A phenylalanine on a short helix marks this site on the target, an mRNA interferase from Actinomycetota. Around it lies a hydrophobic patch with a polar rim. Everything said here about structures and binding is computed rather than measured.

Target: MNPGTIWYAKPDPTVGREQTGRRPVLVVSSSDFARNIPDLVVAVPLTSRDRGLRHHISVVGDDTNLESETWALCEQVRAISRSRLDRMVGTVDRATLEAVRGVIATFLDL

Starting design, a 65-residue minibinder: MGPKEFFKELSKKVEEEEMGAGALQLVMYELGRKFSKNMPKKERKKFLKQVRKVAKGMVLDEDDQ

In silico complex, binder last:
């Protein structure tokens, strides 16, 4: 899984039936992370709801293939099993990936 | 009994329960210290350095560390 790729992820099996739909996520983890922990990715959930928050980064790129305007919920960044990545949707541009990673790096005190 | 086994056990835990990245960061550091407590001093230092590098890799490329 390359950083900057967008995937539909299968729902977390512990969430229950009320959230059974796939959700888009943006992969942010490096190739070094993937080499050391190949079964995991670190990803950020995406939403079509604009809440106007500074940490919700607009997802941009010619090849996102998303149907509507979309934001990365950087505060919700999480580690998930790679096996939950169902279908690749597209990619974000470099500036979008860098902005998302910058916000998360601040959250993780990196 | 080495670093590969440590990271494999981490991935198994995330597969059982999805984890926030901040939570994984803390778990990696805490479990890394416990896993390595009986290693020789030089080996432990190298292991913990690798754990920190992998944790930074959650959002940083190798060249940005």
């Amino acid at each position: 899984m390359n950083p900057g790729t967008i995937w539909y992820a299968k729902p977390d099996p512990t969430v229950g039936r009320e959230q059974t739909g796939r959700r888009p996520v943006l992969v942010v983890s490096s190739s070094d992370f993937a080499r050391n922990i190949p079964d995991l990715v670190v990803a950020v959930p995406l939403t079509s709801r604009d809440r106007g928050l500074r940490h919700h980064i607009s997802v941009v790129g010619d090849d996102t293939n998303l149907e509507s305007e979309t934001w990365a919920l950087c505060e919700q960044v999480r580690a998930i099993s790679r096996s939950r990545l169902d279908r690749m949707v597209g990619t974000v541009d470099r500036a979008t990936l860098e902005a998302v990673r910058g916000v998360i790096a601040t959250f993780l005190d990196l | 009994m080495g670093p590969k086994e440590f990271f494999k056990e981490l991935s198994k835990k995330v597969e059982e329960e999805e984890m926030g990245a901040g939570a994984l960061q803390l778990v990696m550091y805490e479990l890394g210290r416990k896993f390595s407590k009986n290693m020789p001093k030089k080996e432990r230092k190298k292991f913990l350095k690798q754990v920190r590098k992998v944790a930074k890799g959650m959002v940083l490329d190798e060249d940005d560390q």

The binder's third helix and tail cover that phenylalanine, target Phe33. Its first helix rests on target Ile37 and Leu40, and the following turn hydrogen-bonds to the target's backbone. Each mutant is built on and compared with the incumbent, the best design so far. Substitutions are always in the binder.

Q: What's the verdict on proline in place of Glu18 and glutamate in place of Lys41? Glu18 touches target Ile80 and forms salt bridges with Arg78 and Arg84, but sits near Asp12. Lys41, in helix 3, makes no lasting contact.

A: Favourable: predicted binding improves, and both substitutions are kept. Pro18 rests against target Asp12, Ile80 and Arg84, while Glu41 stays clear. Removing charge repulsion and stiffening the loop may outweigh the lost salt bridges, though neither substitution is tested alone.

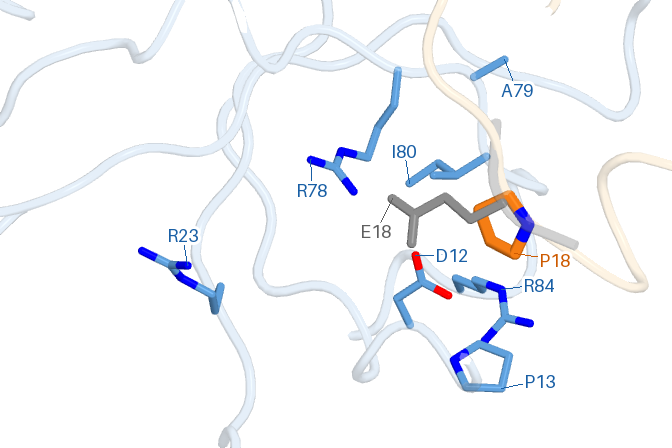
Proline in place of Glu18 near target Asp12, Ile80 and Arg84, with the old side chain gray, the new one orange and target residues blue. The close-ups each come from a single predicted structure, whose polar contacts are dashed; only those that persist from model to model count as bonds in the text.

Q: How would you characterise the effect of serine in place of Gly57 and lysine in place of Asp63? In the tail, Gly57's backbone hydrogen-bonds to target Ser30, and Asp63 has no regular partner.

A: Favourable: modelled binding improves, making this the incumbent. Ser57 keeps the bond and adds contact with target Asp32, to which binder Glu62's backbone now hydrogen-bonds. Lys63 has no partner, but a less acidic tail may suit that aspartate.

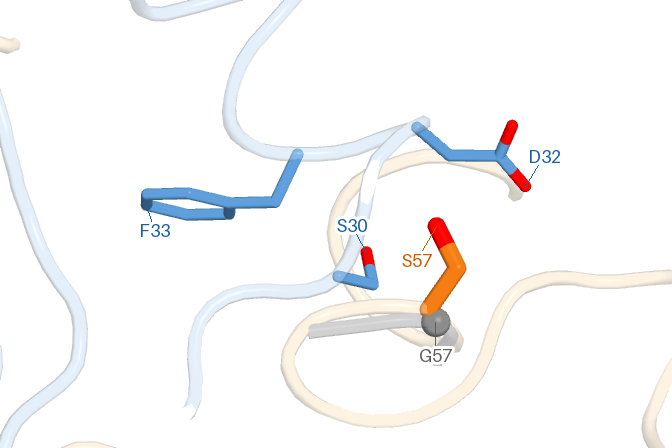
Serine in place of Gly57, with target Ser30, Asp32 and Phe33.

Q: How do alanine in place of Gln25 and lysine in place of Gln50 change affinity? Gln25, in helix 2, touches target Leu108 and hydrogen-bonds to its backbone. Gln50, in helix 3, hydrogen-bonds to target Asn36.

A: They are predicted to lower it sharply. Lys50 still bonds to target Asn36, but Ala25 loses contact, and binder Met58 also leaves target Leu108. Poorer coverage of that leucine may contribute.

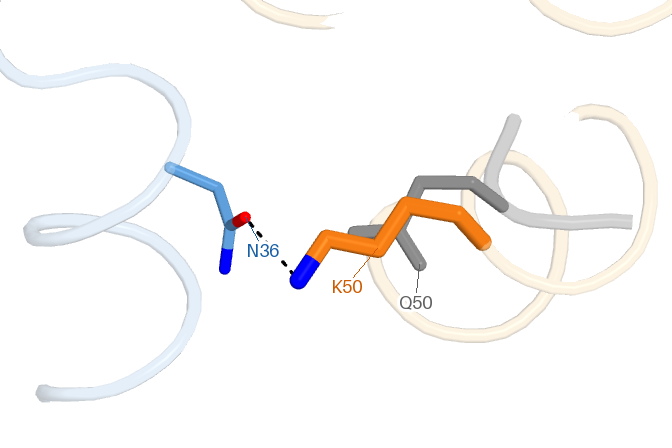
Lysine in place of Gln50, beside target Asn36.

Q: Will proline in place of Gly20 and arginine in place of Lys53 let the binder engage more strongly? Gly20, in the turn, grazes target Val77 to Ala79. Lys53, in helix 3, just reaches target Asp32.

A: No, much less strongly in the model. Pro20 adds little contact. Arg53 forms a salt bridge with target Asp32 but approaches Arg35, and the tail loses packing against target Ser31, Arg101 and Leu108. A strained turn or shifted tail could be responsible.

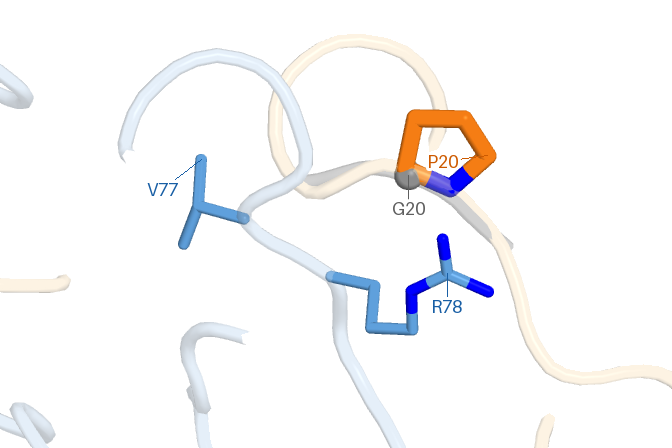
Proline in place of Gly20, with target Val77 and Arg78.

Q: Is binding better with glutamate in place of Ala23 and arginine in place of Lys53, or not? Ala23, in helix 2, has no consistent contact, and Lys53 skims target Asp32.

A: Not. It's predicted to be far worse. Glu23 finds no partner, while Arg53 again pairs with target Asp32. The same tail contacts disappear, suggesting that arginine disturbs the tail.

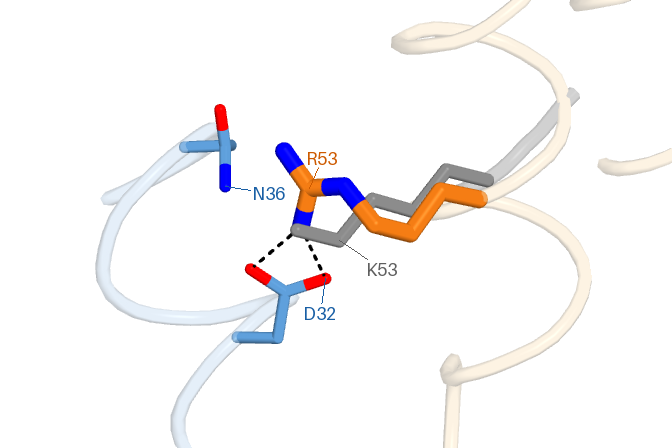
Arginine in place of Lys53, with target Asp32 and Asn36.

Q: What's the verdict on methionine in place of Phe35 and arginine in place of Lys53? Phe35 lies off the interface in helix 2, and Lys53 brushes target Asp32.

A: Unfavourable, with much weaker computed binding. Met35 stays off the target. The salt bridge returns, and binder Met58 and Leu60 again lose their packing on target Leu108 and Arg101 respectively. Arginine is the common suspect, though never isolated.

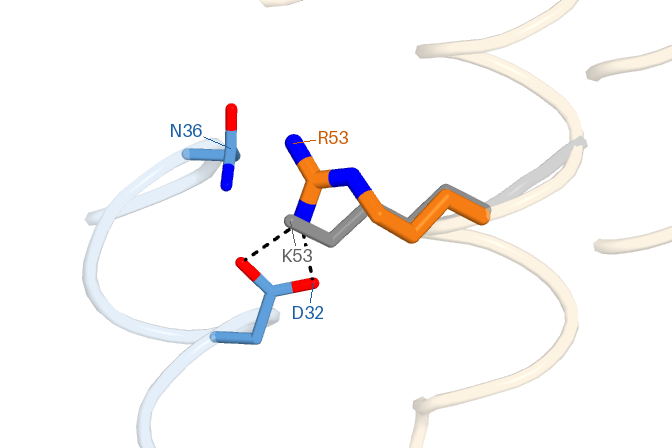
Target Asp32 and Asn36 beside arginine in place of binder Lys53.

Q: How would you characterise the effect of aspartate in place of Glu15 and tyrosine in place of Leu60? Glu15, in helix 1, touches target Ser81, and Leu60, in the tail, lies against target Arg101.

A: Unfavourable: predicted binding suffers. Asp15 hydrogen-bonds to target Ser81 and Arg84, and Tyr60 to the backbone of target Gly102. However, binder Val59 leaves target Ile104. New polar bonds, which compete with water, may not repay lost hydrophobic packing.

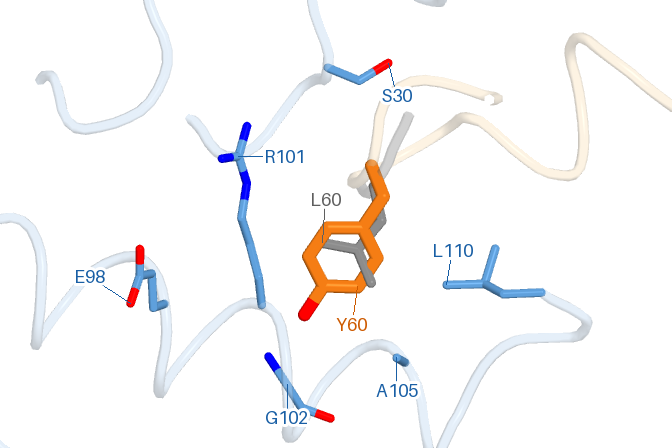
Tyrosine in place of Leu60, with target Arg101, Gly102 and Ala105.

Q: How do tryptophan in place of Gly20 and glutamate in place of Gln50 change affinity? Gly20 lightly touches target Val77 to Ala79, and Gln50 bonds to target Asn36.

A: They probably lower it greatly, and the prediction settles on no reliable arrangement. There are no contacts to interpret, though tryptophan may be too bulky for the turn.

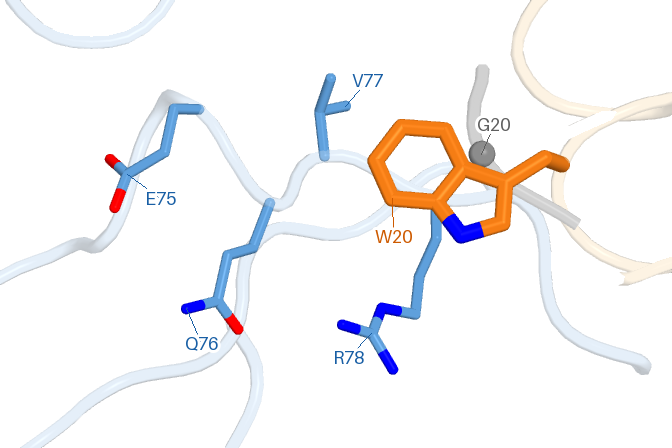
Tryptophan in place of Gly20, with target Gln76, Val77 and Arg78.

Q: Will asparagine in place of Phe7 and phenylalanine in place of Gln25 let the binder engage more strongly? Phe7, in helix 1, covers target Asn36 and Ile37, and Gln25 bonds to target Leu108.

A: No, far less strongly, by prediction. Asn7 trades its packing for a hydrogen bond to target Asn36's backbone. Phe25 touches target Leu108 and Leu110, but its ring cannot supply glutamine's bond. Each position seems to prefer its earlier chemistry.

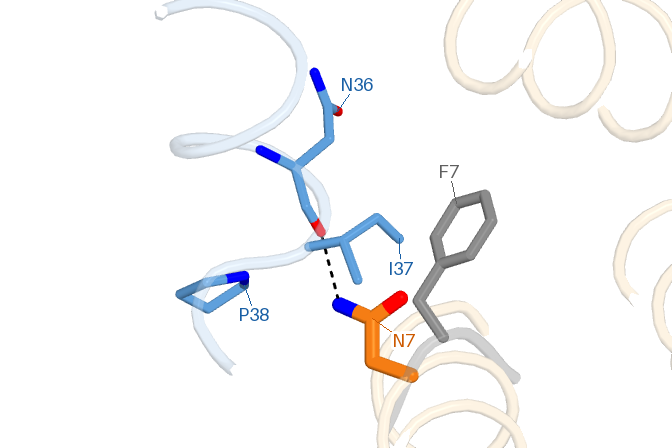
Asparagine in place of Phe7, with target Asn36, Ile37 and Pro38.

Q: Is binding better with glutamate in place of Ser11 and isoleucine in place of Pro18, or not? Ser11, in helix 1, touches target Leu40, and Pro18 meets target Asp12 and Arg84.

A: Not. It's modelled as much worse, although both new side chains touch more of the target. Glu11 brings negative charge near target Asp39, and Ile18 removes proline's constraint on the loop. Either could be costly.

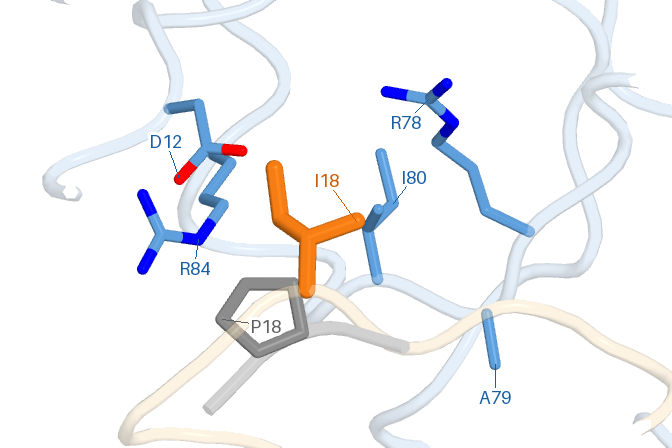
Isoleucine in place of Pro18, with target Asp12, Arg78, Ile80 and Arg84.

Q: What's the verdict on leucine in place of Val14 and phenylalanine in place of Val54? Val14, in helix 1, nestles against target Leu40, Ala79 and Ile80. Val54, in helix 3, meets target Phe33, Asn36 and Ile37.

A: Unfavourable, with far weaker predicted binding and no dependable placement of the binder. Both substitutions enlarge side chains on the hydrophobic patch, so crowding is plausible.

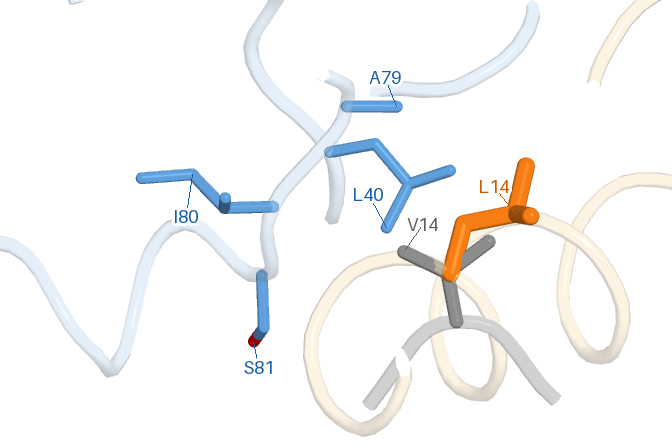
Leucine in place of Val14, overlaid on the incumbent's pose, with target Leu40, Ala79 and Ile80.

Q: How would you characterise the effect of methionine in place of Lys56 and phenylalanine in place of Leu60? Lys56, ending helix 3, grazes target Asp109 and Leu110, and Leu60 touches target Arg101.

A: Unfavourable: computed binding suffers badly. Met56 settles against target Asp109 and Leu110, and Phe60 stays on target Arg101. The contacts do not explain the decline.

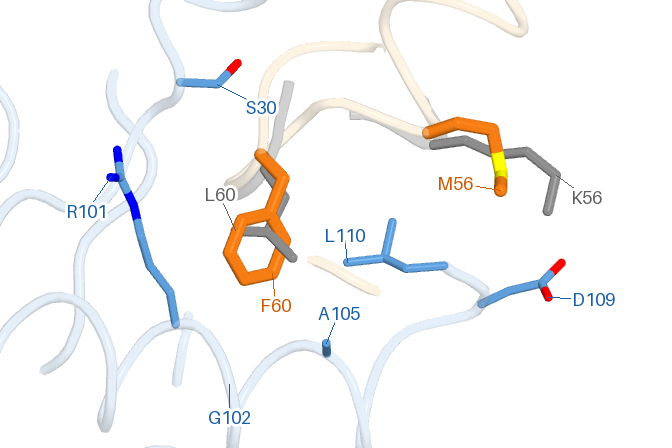
Methionine in place of Lys56 and phenylalanine in place of Leu60, with target Arg101, Asp109 and Leu110.

Q: How do leucine in place of Val14 and threonine in place of Asp61 change affinity? Val14 touches target Leu40, Ala79 and Ile80. Asp61, in the tail, hydrogen-bonds to the backbone of target Ser31 and Asp32.

A: They are expected to lower it steeply. Leu14 retains only target Leu40, and Thr61 loses the backbone bonds. Leucine may fit poorly, and aspartate probably caps the start of the target helix despite the nearby negative charge.

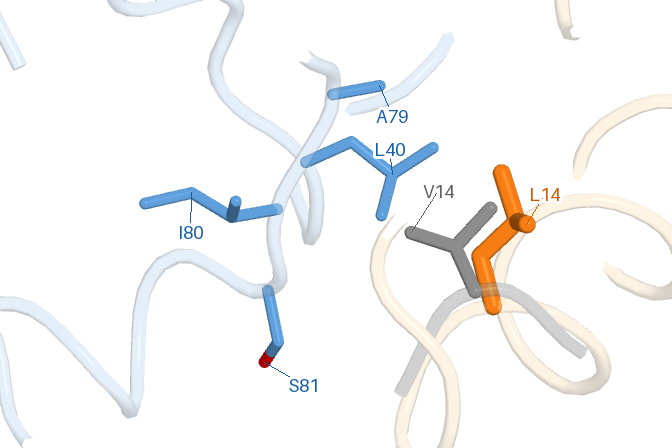
Leucine in place of Val14, with target Leu40, Ala79, Ile80 and Ser81.

Q: Will methionine in place of Ser11 and aspartate in place of Lys53 let the binder engage more strongly? Ser11 sits on target Leu40, and Lys53 skims target Asp32.

A: No, much less strongly in the prediction. Met11 touches target Asp39 and Leu40, but helix 1 loses contacts with target Asn36, Ala79 and Ser81, perhaps displaced by the added bulk. Asp53 has no partner and may be repelled by target Asp32.

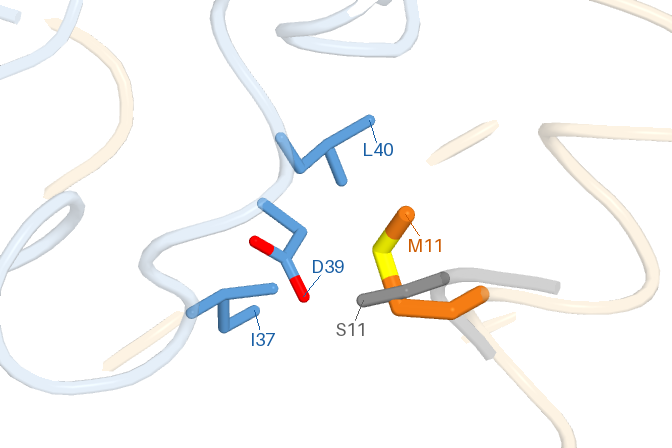
Methionine in place of Ser11, with target Ile37, Asp39 and Leu40.

Q: Is binding better with proline in place of Gly20 and glycine in place of Gln25, or not? Gly20 brushes target Val77 to Ala79, and Gln25 bonds to target Leu108.

A: Not. It's predicted to be worse. Pro20 remains peripheral, while Gly25 and binder Met58 both lose target Leu108. This echoes alanine at position 25 and suggests that glutamine helps secure this edge.

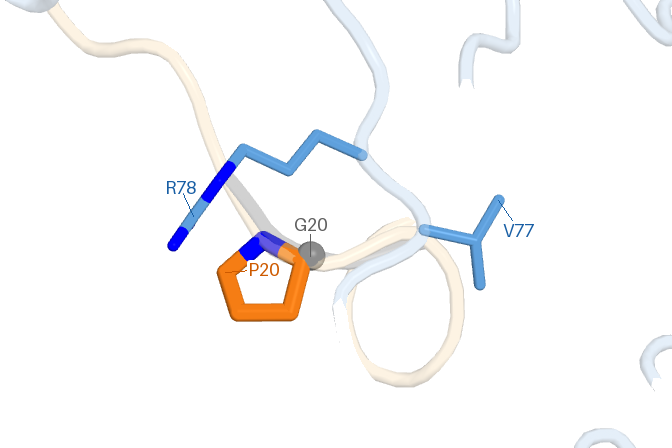
Target Val77 and Arg78 beside proline in place of binder Gly20.

Q: What's the verdict on serine in place of Met19 and leucine in place of Val54? Met19, in the turn, pairs backbone to backbone with target Ala79. Val54 contacts target Phe33, Asn36 and Ile37.

A: Unfavourable, with much weaker modelled binding and an uncertain binding position. Enlarging Val54 may again cause crowding, though losing methionine could also unsettle the turn.

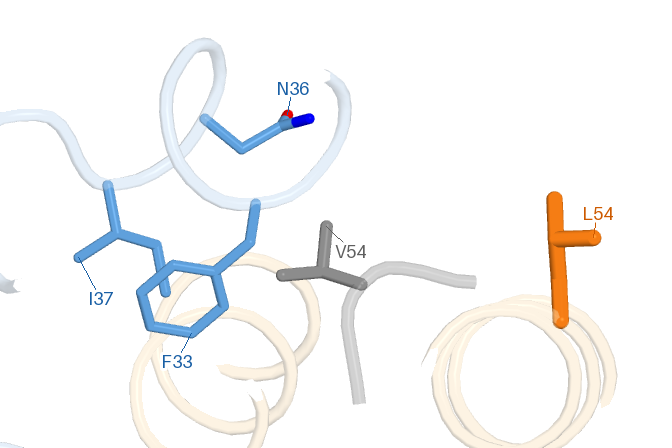
Leucine in place of Val54, overlaid on the incumbent's pose, with target Phe33, Asn36 and Ile37.

Q: How would you characterise the effect of methionine in place of Ser11 and tyrosine in place of Lys53? Ser11 touches target Leu40, and Lys53 only just meets target Asp32.

A: Unfavourable: predicted binding suffers severely, and no trustworthy complex emerges. The cause is unclear, but every larger residue tried at position 11 accompanies a steep decline, hinting at limited room.

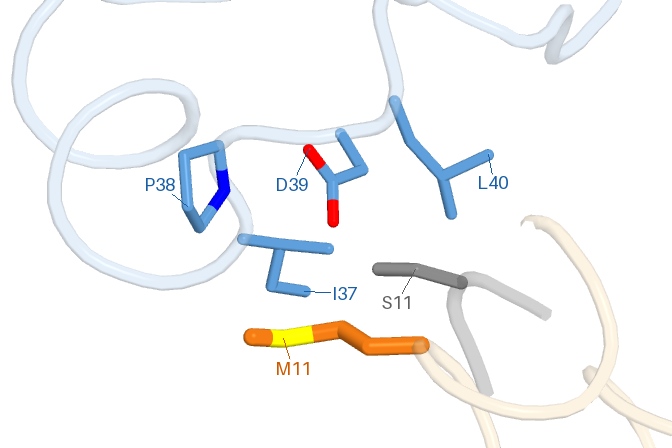
Methionine in place of Ser11, overlaid on the incumbent's pose, with target Ile37, Asp39 and Leu40.

The best design is the second mutant, carrying Pro18, Glu41, Ser57 and Lys63. It is predicted to bind far better than the starting design, with a confidently modelled interface.

Final design: MGPKEFFKELSKKVEEEPMGAGALQLVMYELGRKFSKNMPEKERKKFLKQVRKVAKSMVLDEKDQ

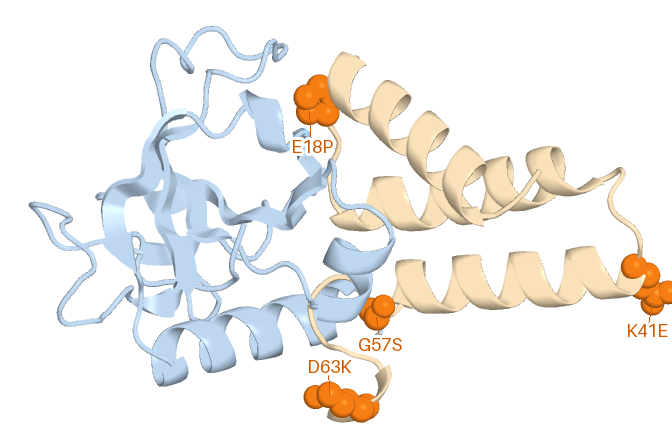
The final complex, with the target pale blue, the binder pale orange and side chains that differ from the start as orange spheres.

Against this target, the predictions favour compact side chains on the hydrophobic patch: binder Val54 on target Phe33, and binder Ser11 and Val14 on target Leu40, flanked by the binder's aromatic Phe7 over target Ile37. In the turn, they favour proline at 18 and glycine at 20, with binder Met19 and Ala21 pairing with the backbone of target Ala79 and Val77.

At the rim, they favour hydrogen-bonding side chains: binder Gln25 for target Leu108's backbone, Gln50 for target Asn36, and Asp61 for the backbone of target Ser31 and Asp32. The preferred tail has a small serine at 57 and keeps its hydrophobic Met58, Val59 and Leu60 against the target.

The predictions argue against extra bulk at binder positions 11, 14 and 54, aromatic rings at 60, and replacing Gln25 or Lys53, although paired substitutions leave individual blame uncertain. Overall, they favour preserving the existing packing over adding a salt bridge or hydrogen bond at its expense.